# Side-chain replacements in a minibinder against HmuV

A phenylalanine in a surface loop is the landmark of this site on HmuV, a hemin import ATP-binding protein from Alphaproteobacteria. The binder modelled against it is a helical protein of 67 residues.

Target sequence: MLHRTIENGTALAPDLVVEQVSVSAGKTRIVQDLSFHAKAGEVLAIIGPSGSGKTTLMKAMTGELPYSGGITLAGLEVGGLSPEVLAAMRGVLPQASQISFPLNVAEVVGLGLTSSRRERTFRARRIAEALAKVGLSGFEGRSYQELSGGEQQRVQLARVLCQVWDPLPQEGLPHWLFLDEPVSSLDIKHQVQIMQLAADYAKRGGGVVAVMHDLNLTAAFADQVLVMQGGRRLAFGARDEVMQAELLSKAYDFPLEILTRPGGRRPVIVPMDNG

Starting binder: SRPARMREAALAKANEVHERTGQGKEFLQSLYDRFVRALNQYDAEGDDAKVDELFRAFMELMEELRN

Predicted starting complex, target first:
């Protein structure tokens, strides 16, 4: 748990700030001069076509990749923080998880508990709570390697939740979730459940940044949207301002339309109906 | 021997994880013991492919925990 006693006379910002960030792979600039910010308490979705640099940007924001420009989380420059400090501030669900060592589900989820000094009873209870949140109550003894890809993804999310369990600790700064395509391998029921879990985390004061493939889940659950194209920011802002037919059609190079629903319900994005 | 070198490398990596991250010694010891038991079994069966796969899997897990 981070404490807010780091700077005298200076309030620590609860936000993620990205300023003029570029990220390269060899000689190729994958992310180019990108700026935006995300607020604790809201869900930011990052969308855009394949190859637009979304995962590369997330890896920079989480401290995995070096970058030029500035990235600050709660007022601290991410590139200057140790893995231990970063792990205390945020959890990361990567696009693909690579646990091939034979572990049961409880053991995988337990990897997220940062203190070995916790009682065995506390660890078991927290693991069960995390599994319940992802719809896998009772899976503790099952072999992780024998689960479906969707079940493995949900186990990995449970692991991440154990790491940053309290979205807004009483005596600390907000914790952050960085989710790289968290629902892509799931059926619709679990896609909605996981996105609702992320939205609830934000509603409880945490920060959430999710790389999203599905435009309708983005429209349903995001508060802010960053649209990337060609490694650059095409648009950024409130969900309703950004998720417009012309902008999305341009971003994805495909004609899309937006259907509004009565009662202030969030919009639906579909391919344009040419007849 | 090759299995002995694998056990030594695995133990060294597990100790590095403990030092870097503070992961519990008892937890890491239990993972290492499980690795050693499986390694010895596959080696006794003469299954070099499973020995290699198991070692790779354990070292990847340790690297993930280290980060």
């Amino acid at each position: 748990m981070l404490h807010r006693t780091i700077e005298n006379g200076t309030a620590l910002a609860p936000d993620l700030v990205v300023e003029q960030v570029s990220v390269s792979a060899g000689k190729t600039r994958i992310v180019q001069d990108l700026s935006f910010h995300a607020k604790a308490g809201e869900v930011l979705a990052i969308i855009g076509p394949s190859g637009s640099g979304k995962t590369t940007l997330m890896k920079a924001m989480t401290g995995e990749l070096p970058y030029s420009g500035g990235i600050t989380l709660a007022g601290l420059e991410v590139g200057g923080l140790s893995p231990e400090v970063l792990a205390a501030m945020r959890g990361v669900l990567p696009q693909a998880s690579q646990i091939s060592f034979p572990l049961n589900v409880a053991e995988v989820v337990g990897l997220g508990l940062t203190s070995s000094r916790r009682e065995r009873t506390f660890r078991a209870r927290r693991i069960a709570e995390a599994l319940a949140k992802v719809g896998l109550s009772g899976f503790e003894g099952r072999s992780y390697q024998e689960l479906s890809g969707g079940e493995q993804q949900r186990v990995q999310l449970a692991r991440v939740l154990c790491q940053v369990w309290d979205p807004l600790p009483q005596e600390g700064l907000p914790h952050w979730l960085f989710l790289d395509e968290p629902v892509s391998s799931l059926d619709i029921k679990h896609q909605v459940q996981i996105m609702q879990l992320a939205a609830d985390y934000a509603k409880r004061g945490g920060g959430v940044v999710a790389v999203m493939h599905d435009l309708n889940l983005t429209a349903a659950f995001a508060d802010q949207v960053l649209v990337m194209q060609g490694g650059r920011r095409l648009a950024f802002g409130a969900r309703d301002e950004v998720m417009q037919a012309e902008l999305l059609s341009k971003a994805y190079d495909f004609p899309l339309e937006i259907l509004t629903r009565p009662g202030g319900r969030r919009p639906v994005i579909v391919p344009m109906d040419n007849g | 021997s090759r299995p002995a070198r694998m056990r030594e490398a695995a133990l060294a990596k597990a100790n590095e994880v403990h030092e870097r991250t503070g992961q519990g010694k008892e937890f890491l010891q239990s993972l290492y013991d499980r690795f050693v038991r499986a390694l010895n079994q596959y080696d006794a069966e003469g299954d070099d492919a499973k020995v290699d796969e198991l070692f790779r899997a354990f070292m990847e897990l340790m690297e993930e925990l280290r980060n």

Every structure and every effect on binding described here is computed, so each is at best a plausible estimate and none is a measurement.

In the starting complex, that phenylalanine, target F101, is surrounded by F35 from the binder's second helix and by L54, A57, F58 and L61 from its third. Binder F27 and L65 rest against target L111, while binder R34 forms a salt bridge with target E107. Each variant carries one replacement and is compared with the parent, the best design up to that point.

## 1. G24Q

The replacement G24Q, in the loop between the binder's first two helices, seems to help predicted binding. Glycine has no lasting contact with the target, whereas glutamine reaches just far enough to brush target T114, R118 and R123. These light contacts may contribute, or giving up a flexible glycine may steady the loop. This variant becomes the parent.

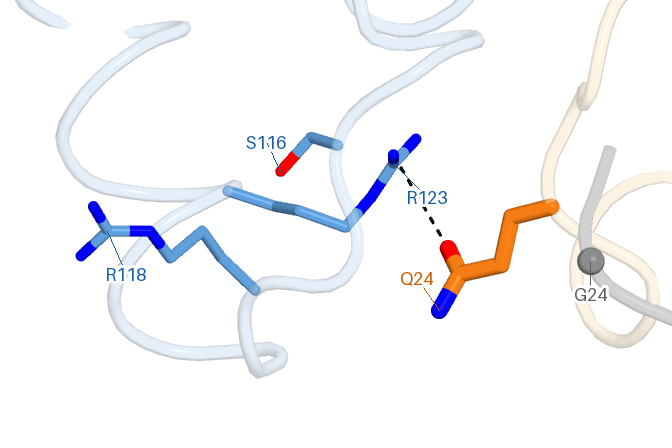
G24Q is shown with the old side chain in gray, the new one in orange, and target S116, R118 and R123 in blue. Only one of the repeated predictions is pictured each time, with dashes for its possible hydrogen bonds; the discussion ignores those that don't recur across predictions.

## 2. R20Y

In variant R20Y, predicted binding is preserved. The arginine, on the first helix, only grazes target P83 and E84, while tyrosine settles against P83. Aromatic rings often pair well with proline, but here the extra packing may merely offset the loss of a positive charge near E84. The parent keeps R20.

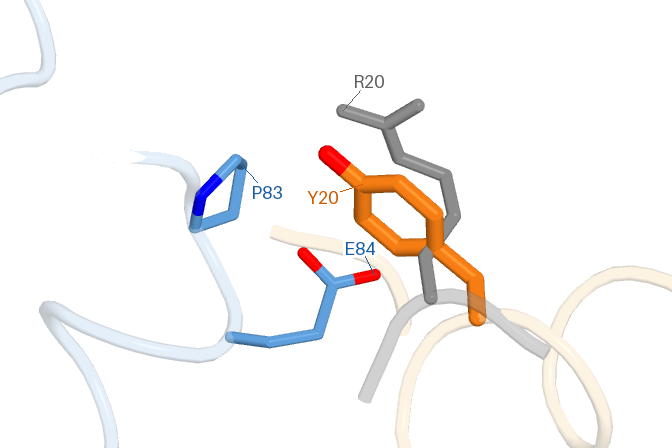
R20Y is shown beside target P83 and E84.

## 3. L31H

If the binder is given L31H, it is predicted to bind the target far worse. The leucine, on the second helix, lightly touches target F101 and L103. With histidine the complex cannot be modelled reliably, so its contacts are unknown. A polar ring probably fits poorly beside these hydrophobic groups, and it may also disturb the binder's own packing. L31 stays.

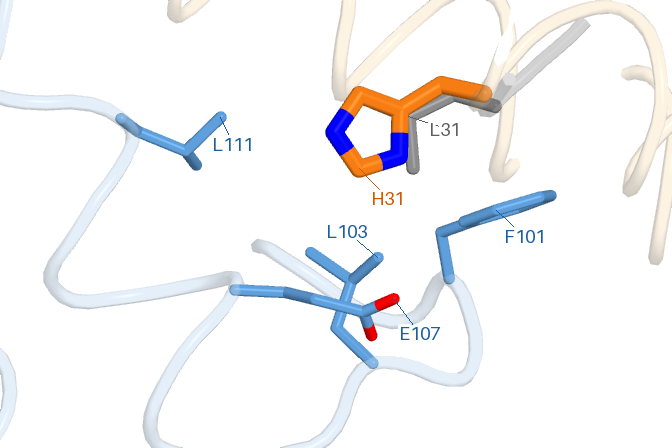
L31H is shown with target F101, L103, E107 and L111.

## 4. E64D

With E64D in the third helix, the binder appears to match the parent in predicted binding. Glutamate forms a hydrogen bond to target S97 and a salt bridge with target R159. Aspartate, shorter by a methylene group, loses both and only skims target Q98. Those polar bonds seem to be worth little, perhaps because water competes for them. The parent is unchanged.

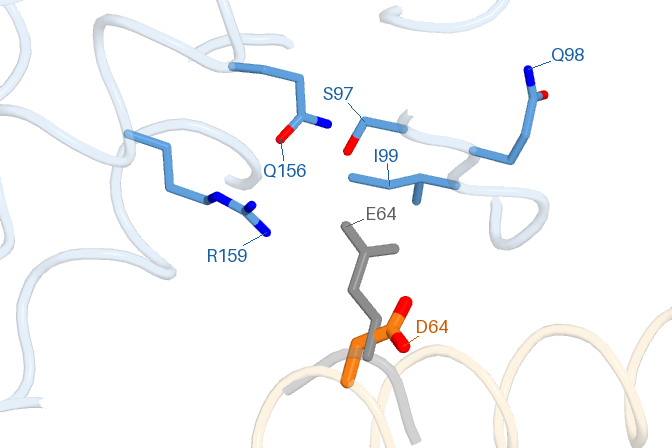
E64D is shown near target S97, Q98 and R159.

## 5. L61I

The replacement L61I seems to hurt predicted binding. From the third helix, leucine nestles against target F101 and L103; the isoleucine variant yields no trustworthy placement. The two side chains are equal in size, but isoleucine branches closer to the backbone, which suggests that shape matters here as well as hydrophobicity. Leucine is retained.

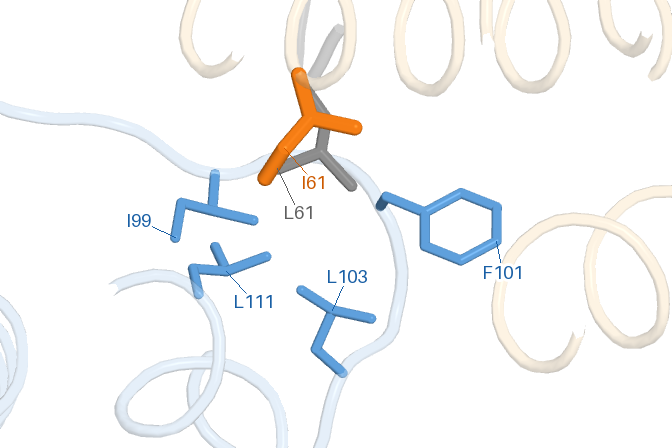
L61I is shown among target I99, F101, L103 and L111.

## 6. L61A

In variant L61A, predicted binding is greatly diminished. How this binder would sit on the target is uncertain, but a methyl group can hardly fill the space that leucine occupies against target F101 and L103. Since alanine suits helices well, lost packing is a likelier cause than a broken helix. The replacement is dropped.

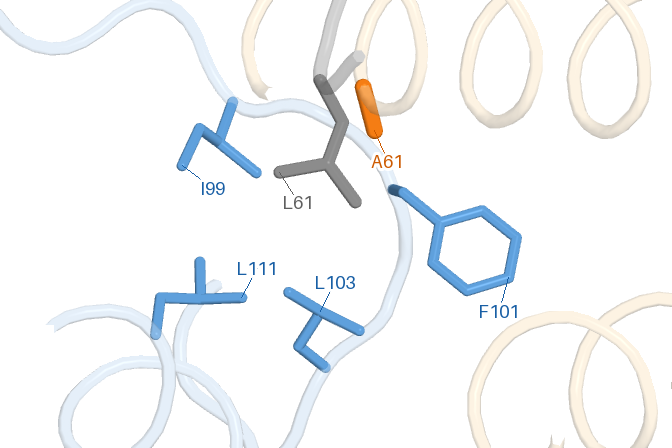
L61A is shown with target I99, F101, L103 and L111.

## 7. T21H

Given T21H in the first helix, the binder is expected to bind about as well as before. Threonine makes only glancing contact with target E84, while the larger histidine lies against both P83 and E84. Covering more of this patch brings no evident benefit, and the parent keeps T21.

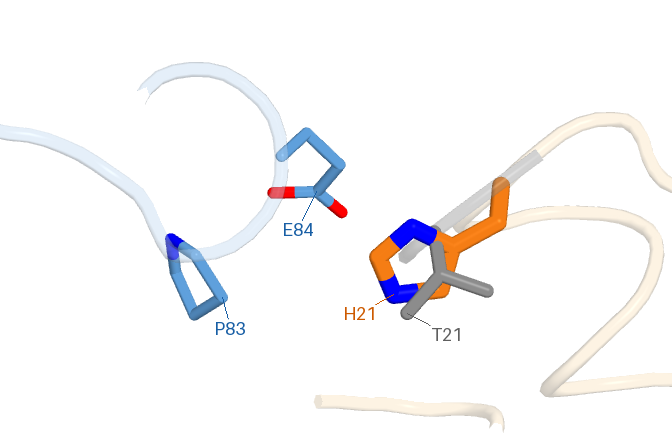
T21H is shown beside target P83 and E84.

## 8. Q24D

With Q24D in the loop, the binder is predicted to keep level with the parent. Aspartate loses glutamine's faint contact with target T114 but remains loosely in touch with target R118 and R123. Although a negative charge might seem ideal near arginines, no salt bridge appears. Q24 remains in the parent.

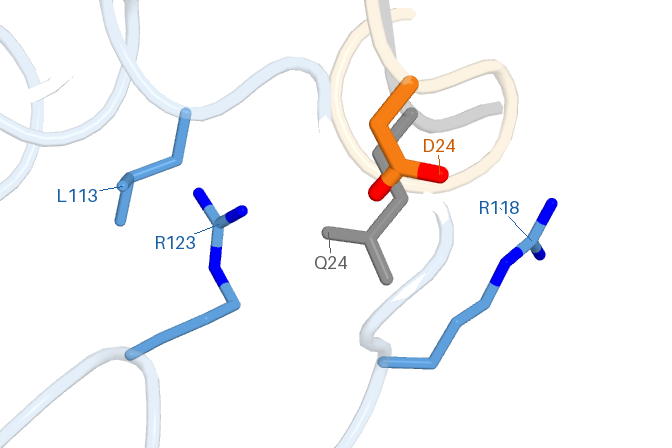
Q24D is shown near target L113, R118 and R123.

## 9. L65Q

The replacement L65Q, near the end of the third helix, seems to improve predicted binding. Leucine simply leans on target L111. Glutamine keeps that contact and adds a hydrogen bond to the backbone of the same residue, since its methylene groups can pack while its amide reaches a polar partner.

Elsewhere, binder Q23 gains hydrogen bonds to target R123 and the backbone of target L113, and binder F27 closes against target G110. The benefit may therefore come from better seating of this whole region. The variant becomes the parent, carrying Q24 and Q65.

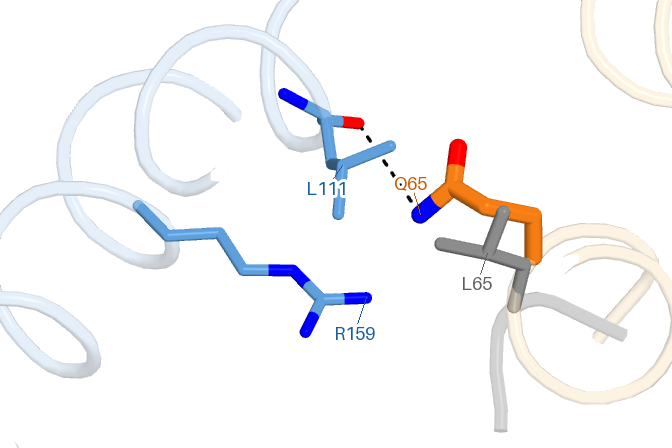
L65Q is shown with target L111 and R159.

## 10. L61E

In variant L61E, predicted binding falls sharply. The parent's leucine now contacts target L111 as well as F101 and L103, whereas glutamate gives no dependable model of the complex. Burying a carboxylate among these hydrocarbon side chains would presumably strip away its water with little in return. L61 is kept.

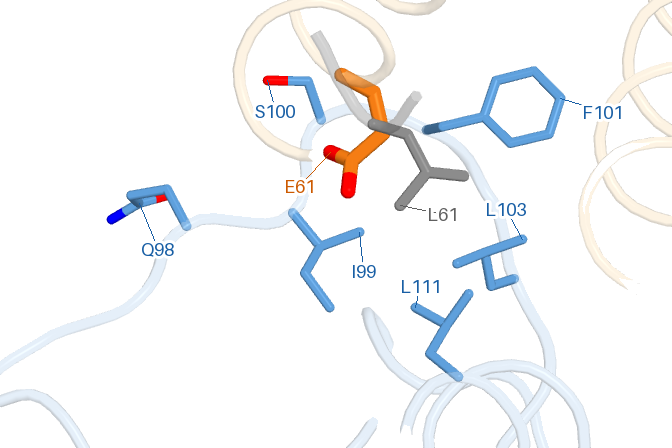
L61E is shown among target F101, L103 and L111.

## 11. T21H

If T21H is made in the parent that now carries Q65, the binder is expected to bind worse. Here threonine lightly touches target T114, and histidine lies against target E84 instead. Binder Q23 loses its hydrogen bonds to target R123 and the L113 backbone, and binder L31 loses its packing against target E107.

The parent of variant 7 lacked those Q23 bonds, which may explain why the same replacement was harmless there. The effect of a side chain depends on its surroundings. T21 stays.

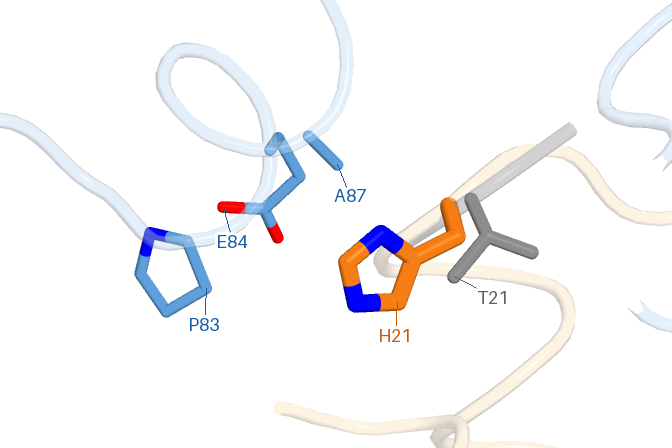
T21H is shown with target P83, E84 and A87.

## 12. E64L

With E64L in place, the binder appears to equal the parent in computed binding. In this parent the glutamate scarcely reaches target R159, so there is little to give up. Leucine finds a hydrophobic partner in target I99, but binder L31 no longer presses against target E107. Gain and loss may cancel, or both may be minor. E64 is retained.

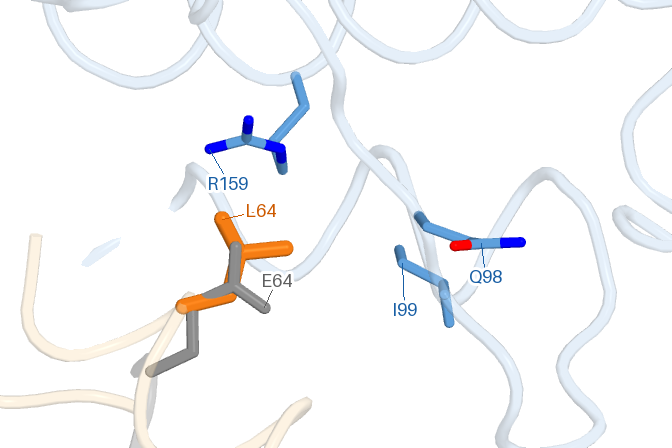
E64L is shown near target Q98, I99 and R159.

## 13. R34K

The replacement R34K, in the second helix, seems to help predicted binding greatly. Like arginine, lysine lies along target F101, donates a hydrogen bond to the backbone of target P102 and forms a salt bridge with target E107. A hydrocarbon stem with a positive tip suits these neighbors, but the unchanged contacts do not explain why lysine fares so much better. K34 joins Q24 and Q65 in the new parent.

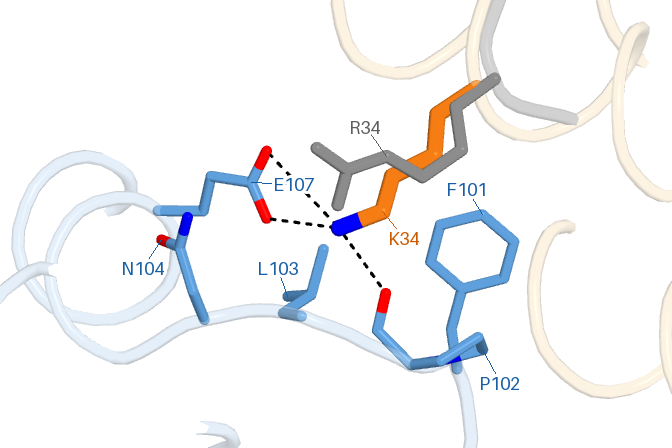
R34K is shown with target F101, P102 and E107.

## 14. Q24S

In variant Q24S, predicted binding is enhanced. Glutamine in this parent both rests against target R123 and hydrogen-bonds to it; serine keeps only the packing. Its neighbors, however, gain contacts. Binder G22 and Q23 form backbone-to-backbone hydrogen bonds with target S116 and T114, respectively, and binder E26 forms a salt bridge with target R120.

A small side chain may let the two loops approach closely while restraining the backbone more than glycine does. S24 is carried forward.

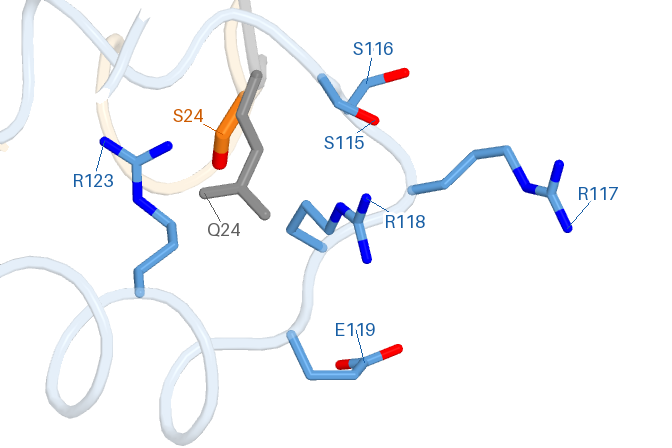
Q24S is shown near target S115, S116, R118 and R123.

## 15. E64M

Given E64M, the binder is predicted to bind much as the parent does. Glutamate now has no persistent target contact, while methionine lies against target I99 and R159. Binder R66 also gains a salt bridge with target E84, and the backbone of binder N67 hydrogen-bonds to target R90. However, the backbone bonds from binder G22 and Q23 to target S116 and T114 disappear, so one set of contacts seems to be traded for another. The parent is unchanged.

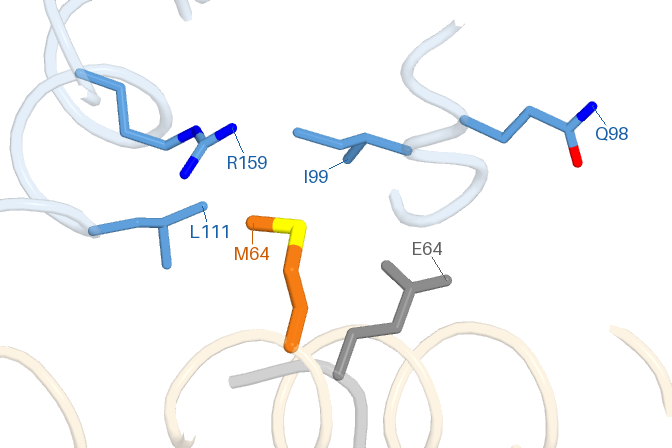
E64M is shown with target Q98, I99, L111 and R159.

## 16. Q65L

With Q65L restoring the starting residue, the binder is predicted to underperform the parent. Leucine still touches target L111, but its side chain cannot hydrogen-bond to that residue's backbone. This reversal agrees with variant 9 and supports the inference that the amide itself is useful. Q65 stays.

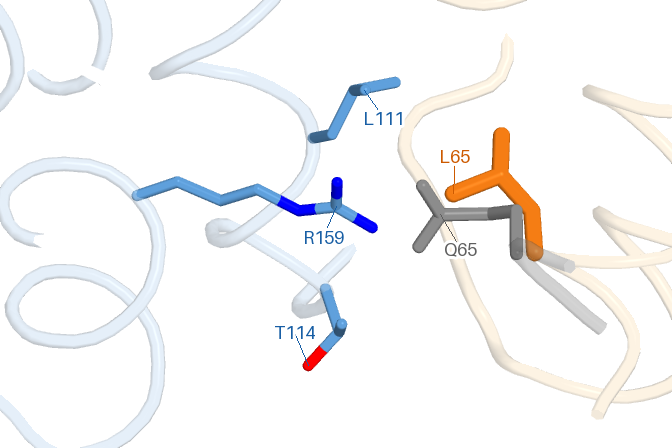
Q65L is shown beside target L111, T114 and R159.

## 17. L61F

The replacement L61F seems to damage predicted binding severely. Phenylalanine keeps leucine's contacts with target L103 and L111 but loses the one with target F101. Binder A57 also parts from F101, and binder G22 and Q23 lose their backbone bonds to target S116 and T114. The ring is probably too bulky for this space and shifts the binder on the site. The parent keeps L61.

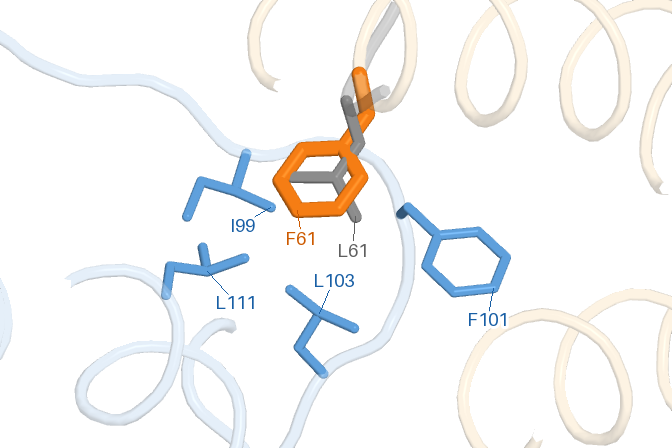
L61F is shown among target I99, F101, L103 and L111.

## The resulting design

The best design is variant 14, which differs from the start by G24S, R34K and L65Q. It is predicted to bind far better than the starting binder, and its interface is modelled with confidence.

Final binder: SRPARMREAALAKANEVHERTGQSKEFLQSLYDKFVRALNQYDAEGDDAKVDELFRAFMELMEEQRN

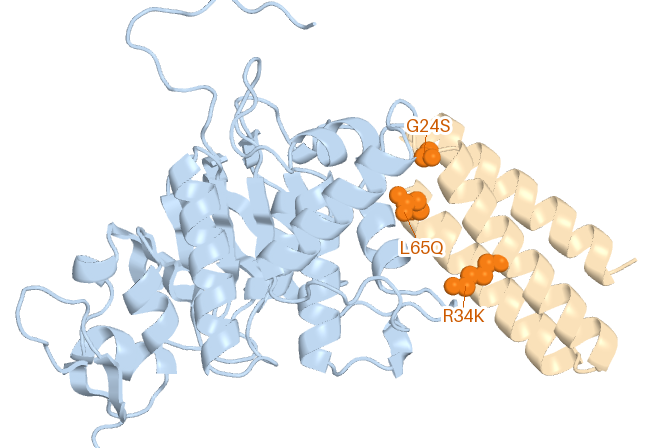
The whole final complex is shown with the target in pale blue, the binder in pale orange, and the side chains that differ from the start as orange spheres.

## What the target asks of a binder

The predictions favor a closely fitted hydrophobic surface around target F101, L103 and L111. Binder position 61 calls for leucine, with smaller, larger, charged and differently branched replacements all faring worse, and position 31 strongly prefers leucine to histidine. Binder F27, F35, L54, A57 and F58 add to this surface in the model, although none is varied here.

Around that core, the predictions favor polar groups that reach the target's backbone. Lysine at binder position 34 links target P102 and E107, and glutamine at position 65 bonds to target L111. A small serine at position 24 accompanies backbone pairing of the binder's loop with target T114 and S116.

Binder positions 20 and 64 tolerate the replacements tried, without predicted gain. The changes to avoid are those that alter the fit at position 61, put polar side chains into the hydrophobic core, or cost binder Q23 its hydrogen bonds, as histidine at position 21 can.